# Mutations at the interface of a minibinder for KdsC

The target is the bacterial 3-deoxy-D-manno-octulosonate 8-phosphate phosphatase KdsC.

Target sequence: MLPKLVITDIDGVWTDGGMYYSAEGDIMKRFSVKDGWGVIFLRELGIPVAIMTGENSQLVQKRADKLKISRCYLHVGDKLTKAKEVCEEMGITLADVAFIGDDLNDIHLLRAVGFSASPCNTPDYVKREVNYVTAAHGGFGAFREFVEKILADNSMLETVLQKFM

Starting binder sequence: GYLIFLEVDFPNARFLPKAVSLKGNVLTIDLGVEAKEAVKIDLKKDDKVKVTATVIDKEDDKDVEVTLKIVAVTRDGDIITPRFEGTLKN

The two are predicted to dock like this:
């Protein structure tokens, strides 16, 4: 079944996990163009996206704004608890949620959702806990692949693709 | 300091940032890839590669979008590093 909510981590999923600094203290994150399409595909089907990250990052907020993602949760210490709160607000359950994450702080939520994924370049002890491991590395289209897998599993990928071809 | 939002992919290669510098209004980013991973990259056909960065001033939360162009390519052993540069328009 199509999820009613897609939750995503950012560092290690939308990025390679890297944080890049200049000598003047400037801070850079690199995002893949490919992952923006994952958000667009979900919007075409009316499926909301929520970002959940433990980091307080203006860069993450700016990426969310650019992609028109209204549910951007920064400073999340316990993603499972936050996801339950969001599900209650929406009148859904964790069985209606798909989540992609990459590390130990994601494990409790990865185990609890209806469909879970992690990028292939994540630790084995995380990958063993998910329903799907993306072939793409974090920062190189892993989120888009995750979305396309959801759509393909529900026979919706070709329908969505035809709207942009 | 500044926050820098870099949005980039290359056909046939996975580049990773190695260095970033913003001096005055000139943003410089070195993107590296191991030569074994690099299929022949025709960097002279850069019209198929879109590299943009958004530079955000932390104090006033204003941002400026910058289009980056290749200004140099260096090789150090197995690492190929294109250098991208752009000028902030204020």
């Amino acid at each position: 079944m199509l999820p009613k909510l897609v939750i995503t981590d950012i560092d290690g999923v939308w990025t390679d996990g890297g944080m890049y600094y200049s000598a003047e203290g400037d801070i850079m994150k690199r995002f893949s163009v490919k992952d923006g399409w994952g958000v667009i595909f979900l919007r075409e089907l009316g499926i909301p996206v929520a970002i959940m990250t433990g980091e307080n990052s203006q860069l993450v907020q700016k990426r969310a704004d650019k992609l028109k993602i209204s549910r951007c949760y920064l400073h999340v210490g316990d993603k499972l608890t936050k996801a339950k709160e969001v599900c209650e607000e929406m009148g859904i359950t964790l069985a209606d949620v798909a989540f992609i994450g990459d590390d130990l702080n994601d494990i409790h939520l990865l185990r609890a959702v209806g469909f879970s994924a992690s990028p292939c370049n994540t630790p084995d002890y995380v990958k063993r806990e998910v329903n799907y491991v993306t072939a793409a590395h974090g920062g190189f289209g892993a989120f888009r692949e995750f979305v396309e897998k959801i759509l393909a599993d529900n026979s919706m990928l070709e329908t969505v693709l035809q709207k942009f071809m | 300091g500044y926050l820098i939002f870099l949005e980039v992919d290359f056909p046939n290669a996975r580049f990773l940032p190695k260095a970033v510098s913003l001096k005055g209004n000139v943003l410089t980013i070195d993107l590296g890839v191991e030569a074994k991973e690099a299929v022949k990259i025709d960097l002279k056909k850069d019209d198929k590669v879109k590299v943009t960065a958004t530079v955000i001033d932390k104090e006033d939360d204003k941002d400026v979008e910058v289009t980056l162009k290749i200004v140099a390519v260096t090789r150090d052993g197995d690492i190929i590093t294109p250098r991208f540069e752009g000028t902030l328009k204020n």

Structures and outcomes alike are computed rather than measured, with each effect reflecting how a structure prediction model rates the interface.

1. The first design mutates binder Ile4 to Gln and Ile56 to Tyr. Ile4 pairs its backbone with target Ile27 and Lys29 and rests on Met28, while Ile56 touches target Lys62. Computed binding falls far below that of the start, which remains the running best. No reliable pose emerges; a polar glutamine may suit Met28 poorly, but either mutation could be responsible.

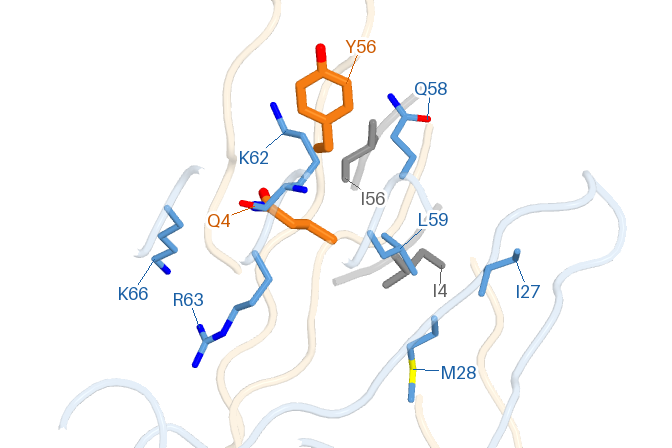
Ile4 to Gln and Ile56 to Tyr near target Met28 and Lys62, with old side chains gray, new ones orange and target residues blue. Throughout, dashed lines are the polar contacts of just the one model drawn; the text goes by what most predictions agree on, which may be fewer bonds.

2. Binder Asp9 becomes His and Glu65 becomes Ile. Asp9 hydrogen-bonds to target Ser32 and the backbone of Val33 and Lys34; Glu65 forms a salt bridge with target Lys66. Predicted affinity is much lower. The binder cannot be placed confidently, perhaps because both carboxylates are gone.

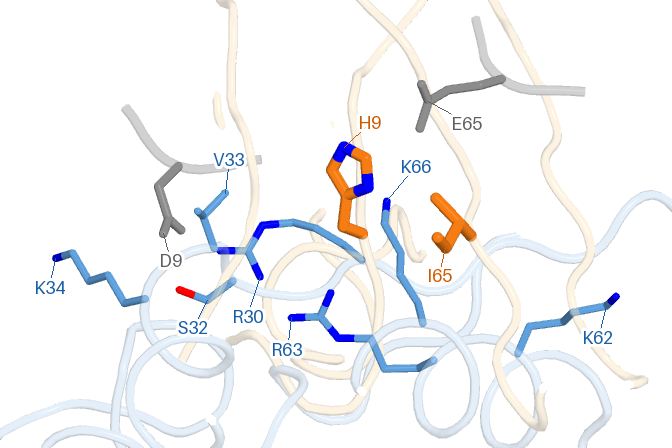
Asp9 to His and Glu65 to Ile, overlaid on the earlier pose near target Ser32 and Lys66.

3. Mutating Glu7 to Tyr replaces a binder residue that touches target Val33 and forms salt bridges with Arg63 and Lys66. This is expected to reduce affinity greatly. The pose is uncertain, but a neutral ring presumably cannot replace an acid beside these positive charges.

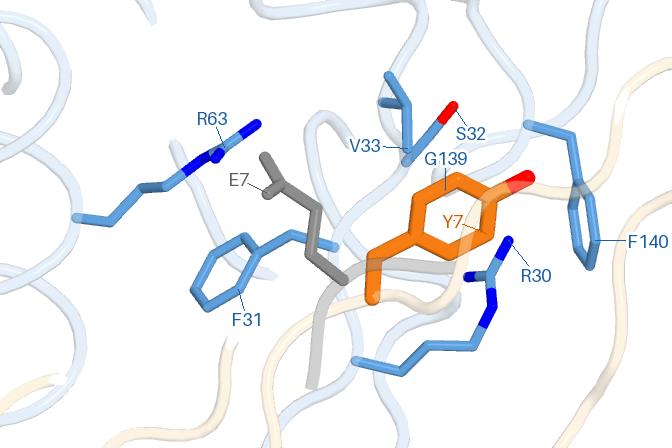
Glu7 to Tyr, overlaid on the earlier pose near target Val33 and Arg63.

4. Binder Ile29, which meets target Met28 from the third strand, becomes Met. The design scores far below the running best. No dependable complex is available to explain why, though a flexible side chain may pack less firmly than a branched one.

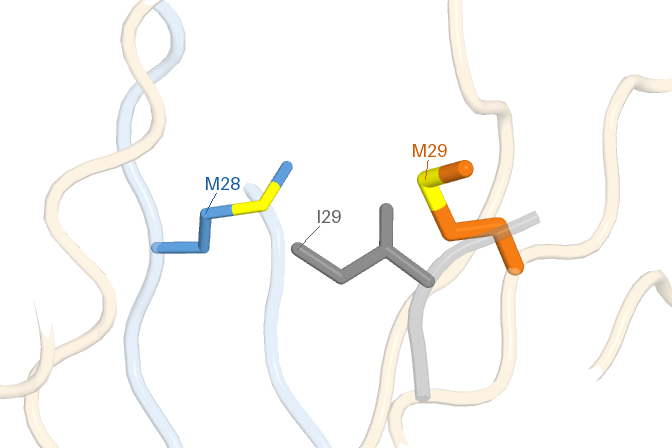
Ile29 to Met beside target Met28.

5. This design combines Gly1 to Lys with Val20 to Phe. Binder Gly1 grazes target Asp26, and Val20, on the second strand, contacts target Ser22 and Met28. Computed binding goes up sharply, and both mutations enter the running best. Lys1 lies against target Gly25, while Phe20 keeps the valine's partners and adds target Tyr20, Tyr21, Asp26 and Ile27. That broader coverage may help, although this comparison cannot divide the credit.

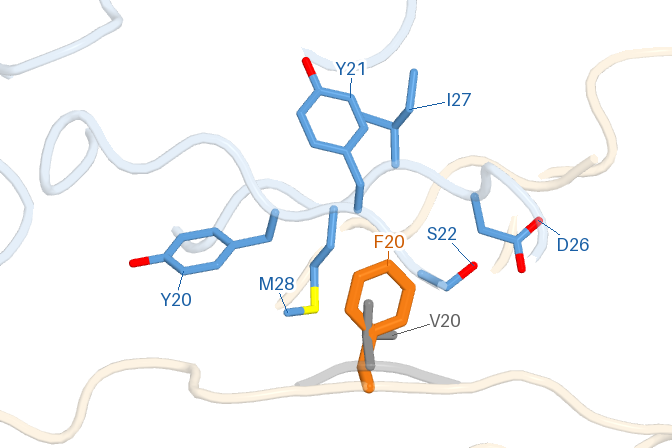
Val20 to Phe among target Tyr20, Tyr21, Ser22, Asp26, Ile27 and Met28.

6. Next come Ile4 to Phe and Lys58 to Glu. Binder Ile4 sits on target Met28, and binder Lys58 only brushes target Gln58. The result is a much poorer predicted binder. It has no trustworthy pose, possibly because a ring at position 4 crowds the paired strands.

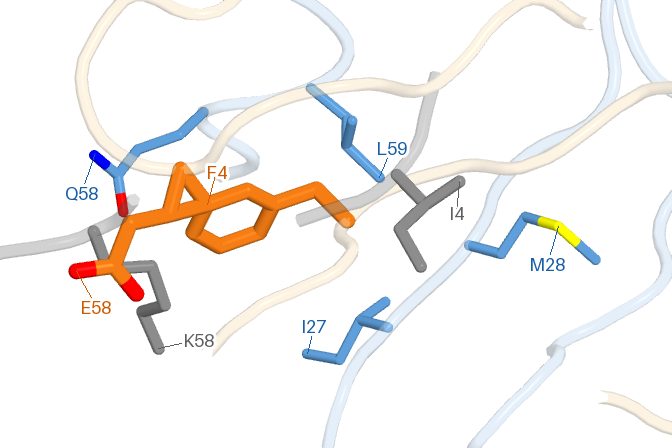
Ile4 to Phe and Lys58 to Glu, overlaid on the earlier pose near target Met28 and Gln58.

7. Binder Asp9 changes to Arg and Arg14 to Tyr. In the running best, Asp9 engages target Ser32 through Lys34 and forms a salt bridge with Arg30; Arg14 lies against target His137 and Phe140. Computed binding goes down steeply. Arg9 finds no stable partner, and Tyr14 retains only Phe140. Repulsion between Arg9 and target Arg30 may contribute.

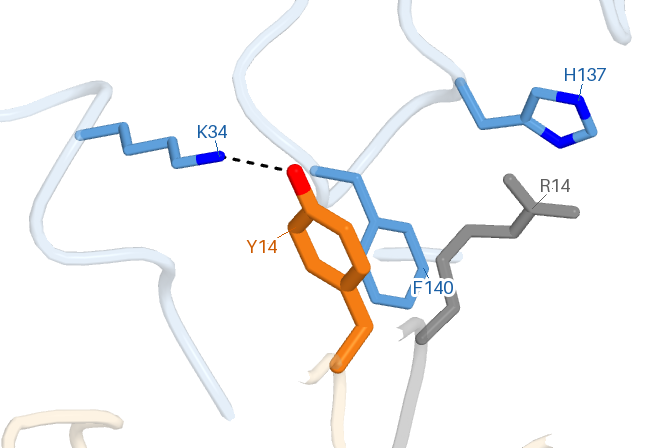
Arg14 to Tyr near target His137 and Phe140.

8. Binder Lys1, in contact with target Gly25, returns to Gly. Predicted affinity is far lower. Gly1 scarcely reaches target Asp26, and binder Val8 loses its backbone hydrogen bond with target Phe31. Lys1 therefore matters even with Phe20 present, perhaps because flexible glycine loosens the first strand.

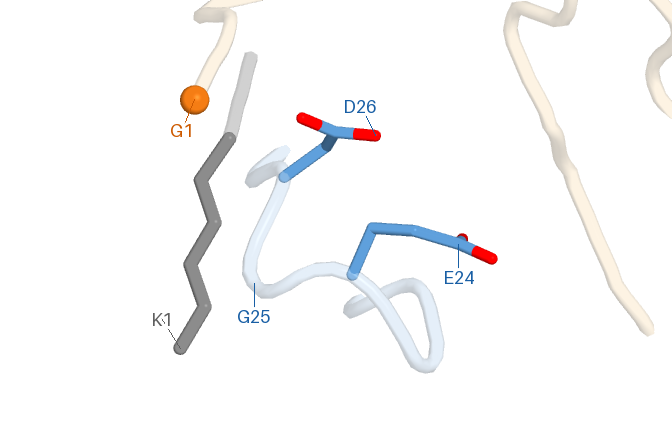
Lys1 to Gly near target Glu24, Gly25 and Asp26.

9. The mutations here are Phe5 to Trp and Pro17 to Leu. Binder Phe5 contacts target Phe31, Arg63 and Lys66; Pro17 contacts target Tyr20, Met28 and Arg30. The design scores far below the running best. Trp5 adds target Lys62, but Leu17 loses Arg30, and binder Leu16 and Phe20 lose target Asp16 and Ile27, respectively. Either larger residue might displace the second strand.

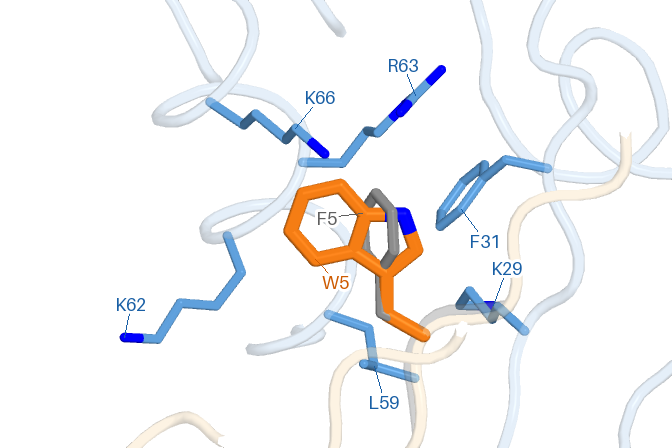
Phe5 to Trp near target Phe31, Lys62, Arg63 and Lys66.

10. Binder Phe5, resting on target Phe31, Arg63 and Lys66, now becomes Ile. Predicted affinity is higher, making this the running best. Ile5 keeps Phe31 and Arg63 and exchanges Lys66 for target Leu59 and Lys62. A compact, branched side chain probably fits better between the target's strand and helix, and isoleucine also favors strand geometry.

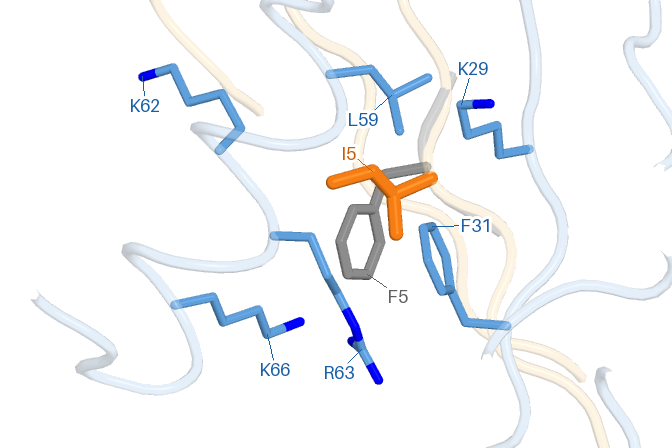
Phe5 to Ile near target Phe31, Leu59, Lys62 and Arg63.

11. This design pairs Tyr2 to Lys with Ile56 to Arg. Binder Tyr2 makes backbone hydrogen bonds with target Asp26 and Ile27, and Ile56 leans on target Lys62. The pair is expected to reduce affinity substantially. Lys2 still touches Asp26 but loses those bonds, and binder Leu3 parts from target Ile27, Gln58 and Leu59. Arg56 brings positive charge close to Lys62, so repulsion and weaker strand pairing may outweigh contacts gained elsewhere.

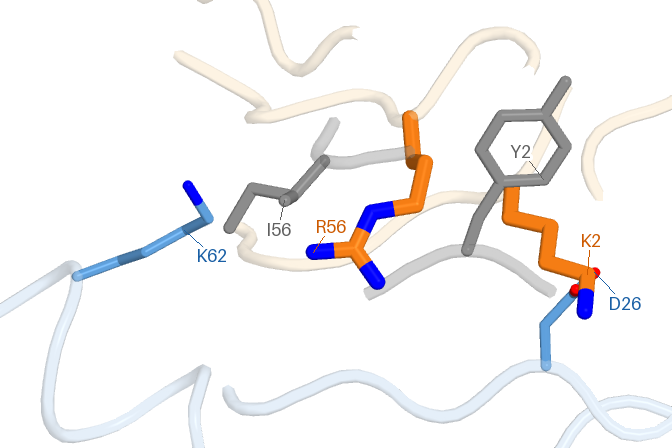
Tyr2 to Lys and Ile56 to Arg with target Asp26 and Lys62.

12. Binder Leu6 becomes Val and Arg14 becomes Lys. Leu6 pairs its backbone with target Lys29 and Phe31 and lies across Met28 and Arg30; Arg14 meets target His137 and Phe140. Computed binding goes down markedly. No convincing pose is found, but both replacements are shorter and may fail to reach their partners.

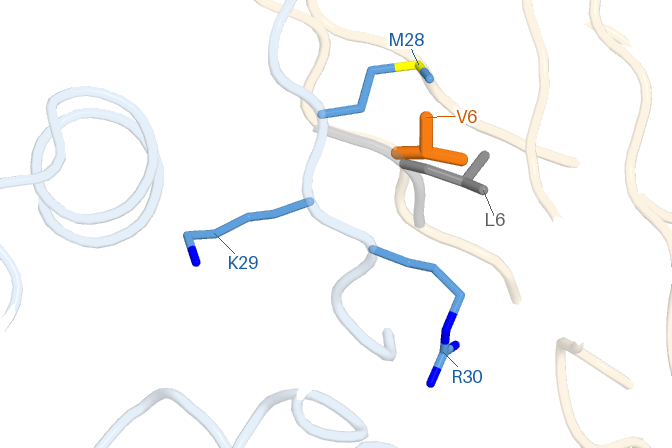
Leu6 to Val beside target Met28, Lys29 and Arg30.

13. Binder Leu6 changes to Glu and Glu7 to Asp. Leu6 covers target Met28 and Arg30, while Glu7 pairs with target Arg63 and Lys66. This is a far poorer predicted binder. Glu6 takes over those salt bridges, Asp7 turns to target Arg30, and binder Lys1 replaces Tyr2 in pairing with target Ile27. The strand appears to slip by one residue into a less favorable alignment.

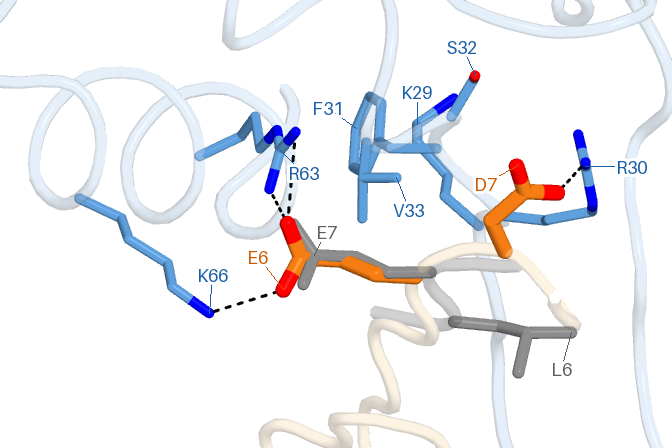
Leu6 to Glu and Glu7 to Asp near target Arg30, Arg63 and Lys66.

14. Mutating Phe10 to Glu and Asp60 to Thr alters binder loop residues that lack persistent target contacts. The design scores above the running best and replaces it. Glu10 forms a salt bridge with target Arg30, makes a backbone hydrogen bond to Lys34 and touches Phe140, while Thr60 remains unengaged. Binder Val8, Arg14 and Phe15 gain hydrogen bonds to target Val33, His137 and Arg30, respectively; Val8 and Asp9 give up their bonds to Arg30, and Asp9 its bond to target Ser32. Glu10 is the likelier cause, though it is not tested alone.

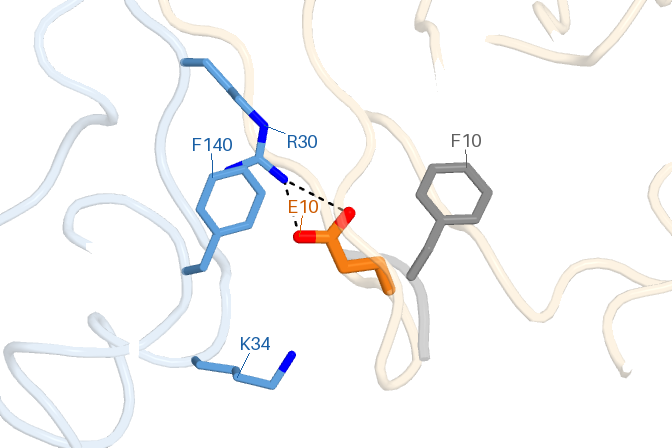
Phe10 to Glu near target Arg30, Lys34 and Phe140.

15. Binder Lys58, now linked to target Gln58 by a backbone hydrogen bond, becomes Glu. Predicted affinity is essentially unchanged, and the running best keeps lysine. Glu58 only skims Gln58, while binder Lys1 gains contact with target Ile27. This tolerance points to Phe4 as the problem in design 6, although the backgrounds differ.

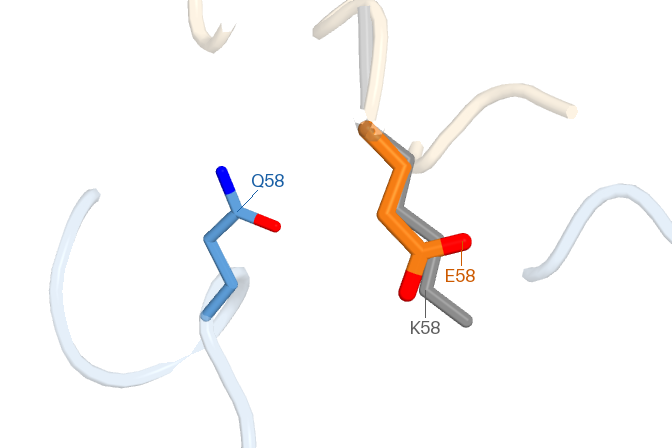
Lys58 to Glu beside target Gln58.

16. Binder Asp61, which hydrogen-bonds to target Gln58 and Lys62 and forms a salt bridge with the latter, becomes Glu. Computed binding stays about level, and the mutation is not kept. Glu61 preserves the hydrogen bonds without the salt bridge, and binder Ile29 loses target Met28, suggesting that neither lost contact is essential here.

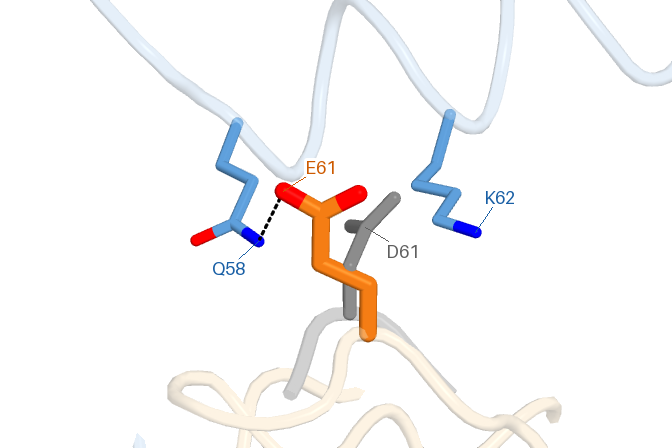
Asp61 to Glu near target Gln58 and Lys62.

17. Here Lys1 to Arg accompanies Asp61 to Glu. Binder Lys1 lightly touches target Glu24, Gly25 and Asp26; Asp61 engages target Gln58 and Lys62. The design scores about the same as the running best, which stands. Arg1 makes a backbone hydrogen bond to Asp26 and Glu61 a salt bridge with Lys62, while binder Phe20 and Ile29 lose target Ile27 and Met28, respectively. Preserving both charges may explain the tolerance.

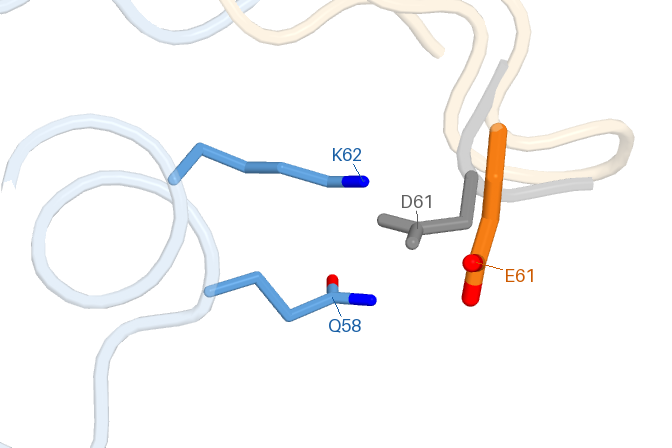
Asp61 to Glu with target Gln58 and Lys62.

The overall best is design 14, a far better predicted binder than the start. It carries Gly1 to Lys, Phe5 to Ile, Phe10 to Glu, Val20 to Phe and Asp60 to Thr.

Final sequence: KYLIILEVDEPNARFLPKAFSLKGNVLTIDLGVEAKEAVKIDLKKDDKVKVTATVIDKETDKDVEVTLKIVAVTRDGDIITPRFEGTLKN

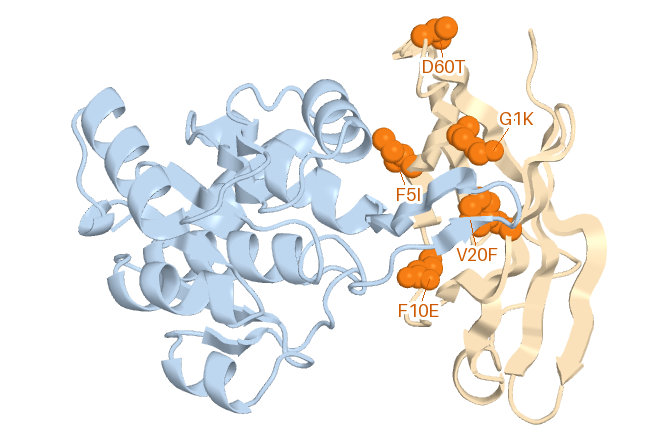
The final complex, with the target pale blue, the binder pale orange and side chains that differ from the start shown as orange spheres.

The predictions favor a binder whose first strand, from Tyr2 to Val8, pairs with the target backbone from Ile27 to Val33. Its center suits aliphatic side chains: Ile4 and Leu6 against target Met28, and Ile5 between target Phe31 and the neighboring helix. Binder Pro17, Phe20 and Ile29 extend the hydrophobic cover around Met28, and Arg14 reaches target His137 and Phe140. At position 1, lysine is favored over glycine, and arginine appears acceptable.

Acidic binder residues are favored opposite the target's positive charges: Glu7 at Arg63 and Lys66, Glu10 at Arg30, Asp61 and Asp63 at Lys62, and Glu65 at Lys66. Positions 58 and 61 tolerate glutamate. Single mutations argue against Tyr7 and Met29 in the binder. With less certainty, paired mutations argue against polar or aromatic residues at position 4, shorter or charged ones at position 6, and positive charge at positions 9 and 56.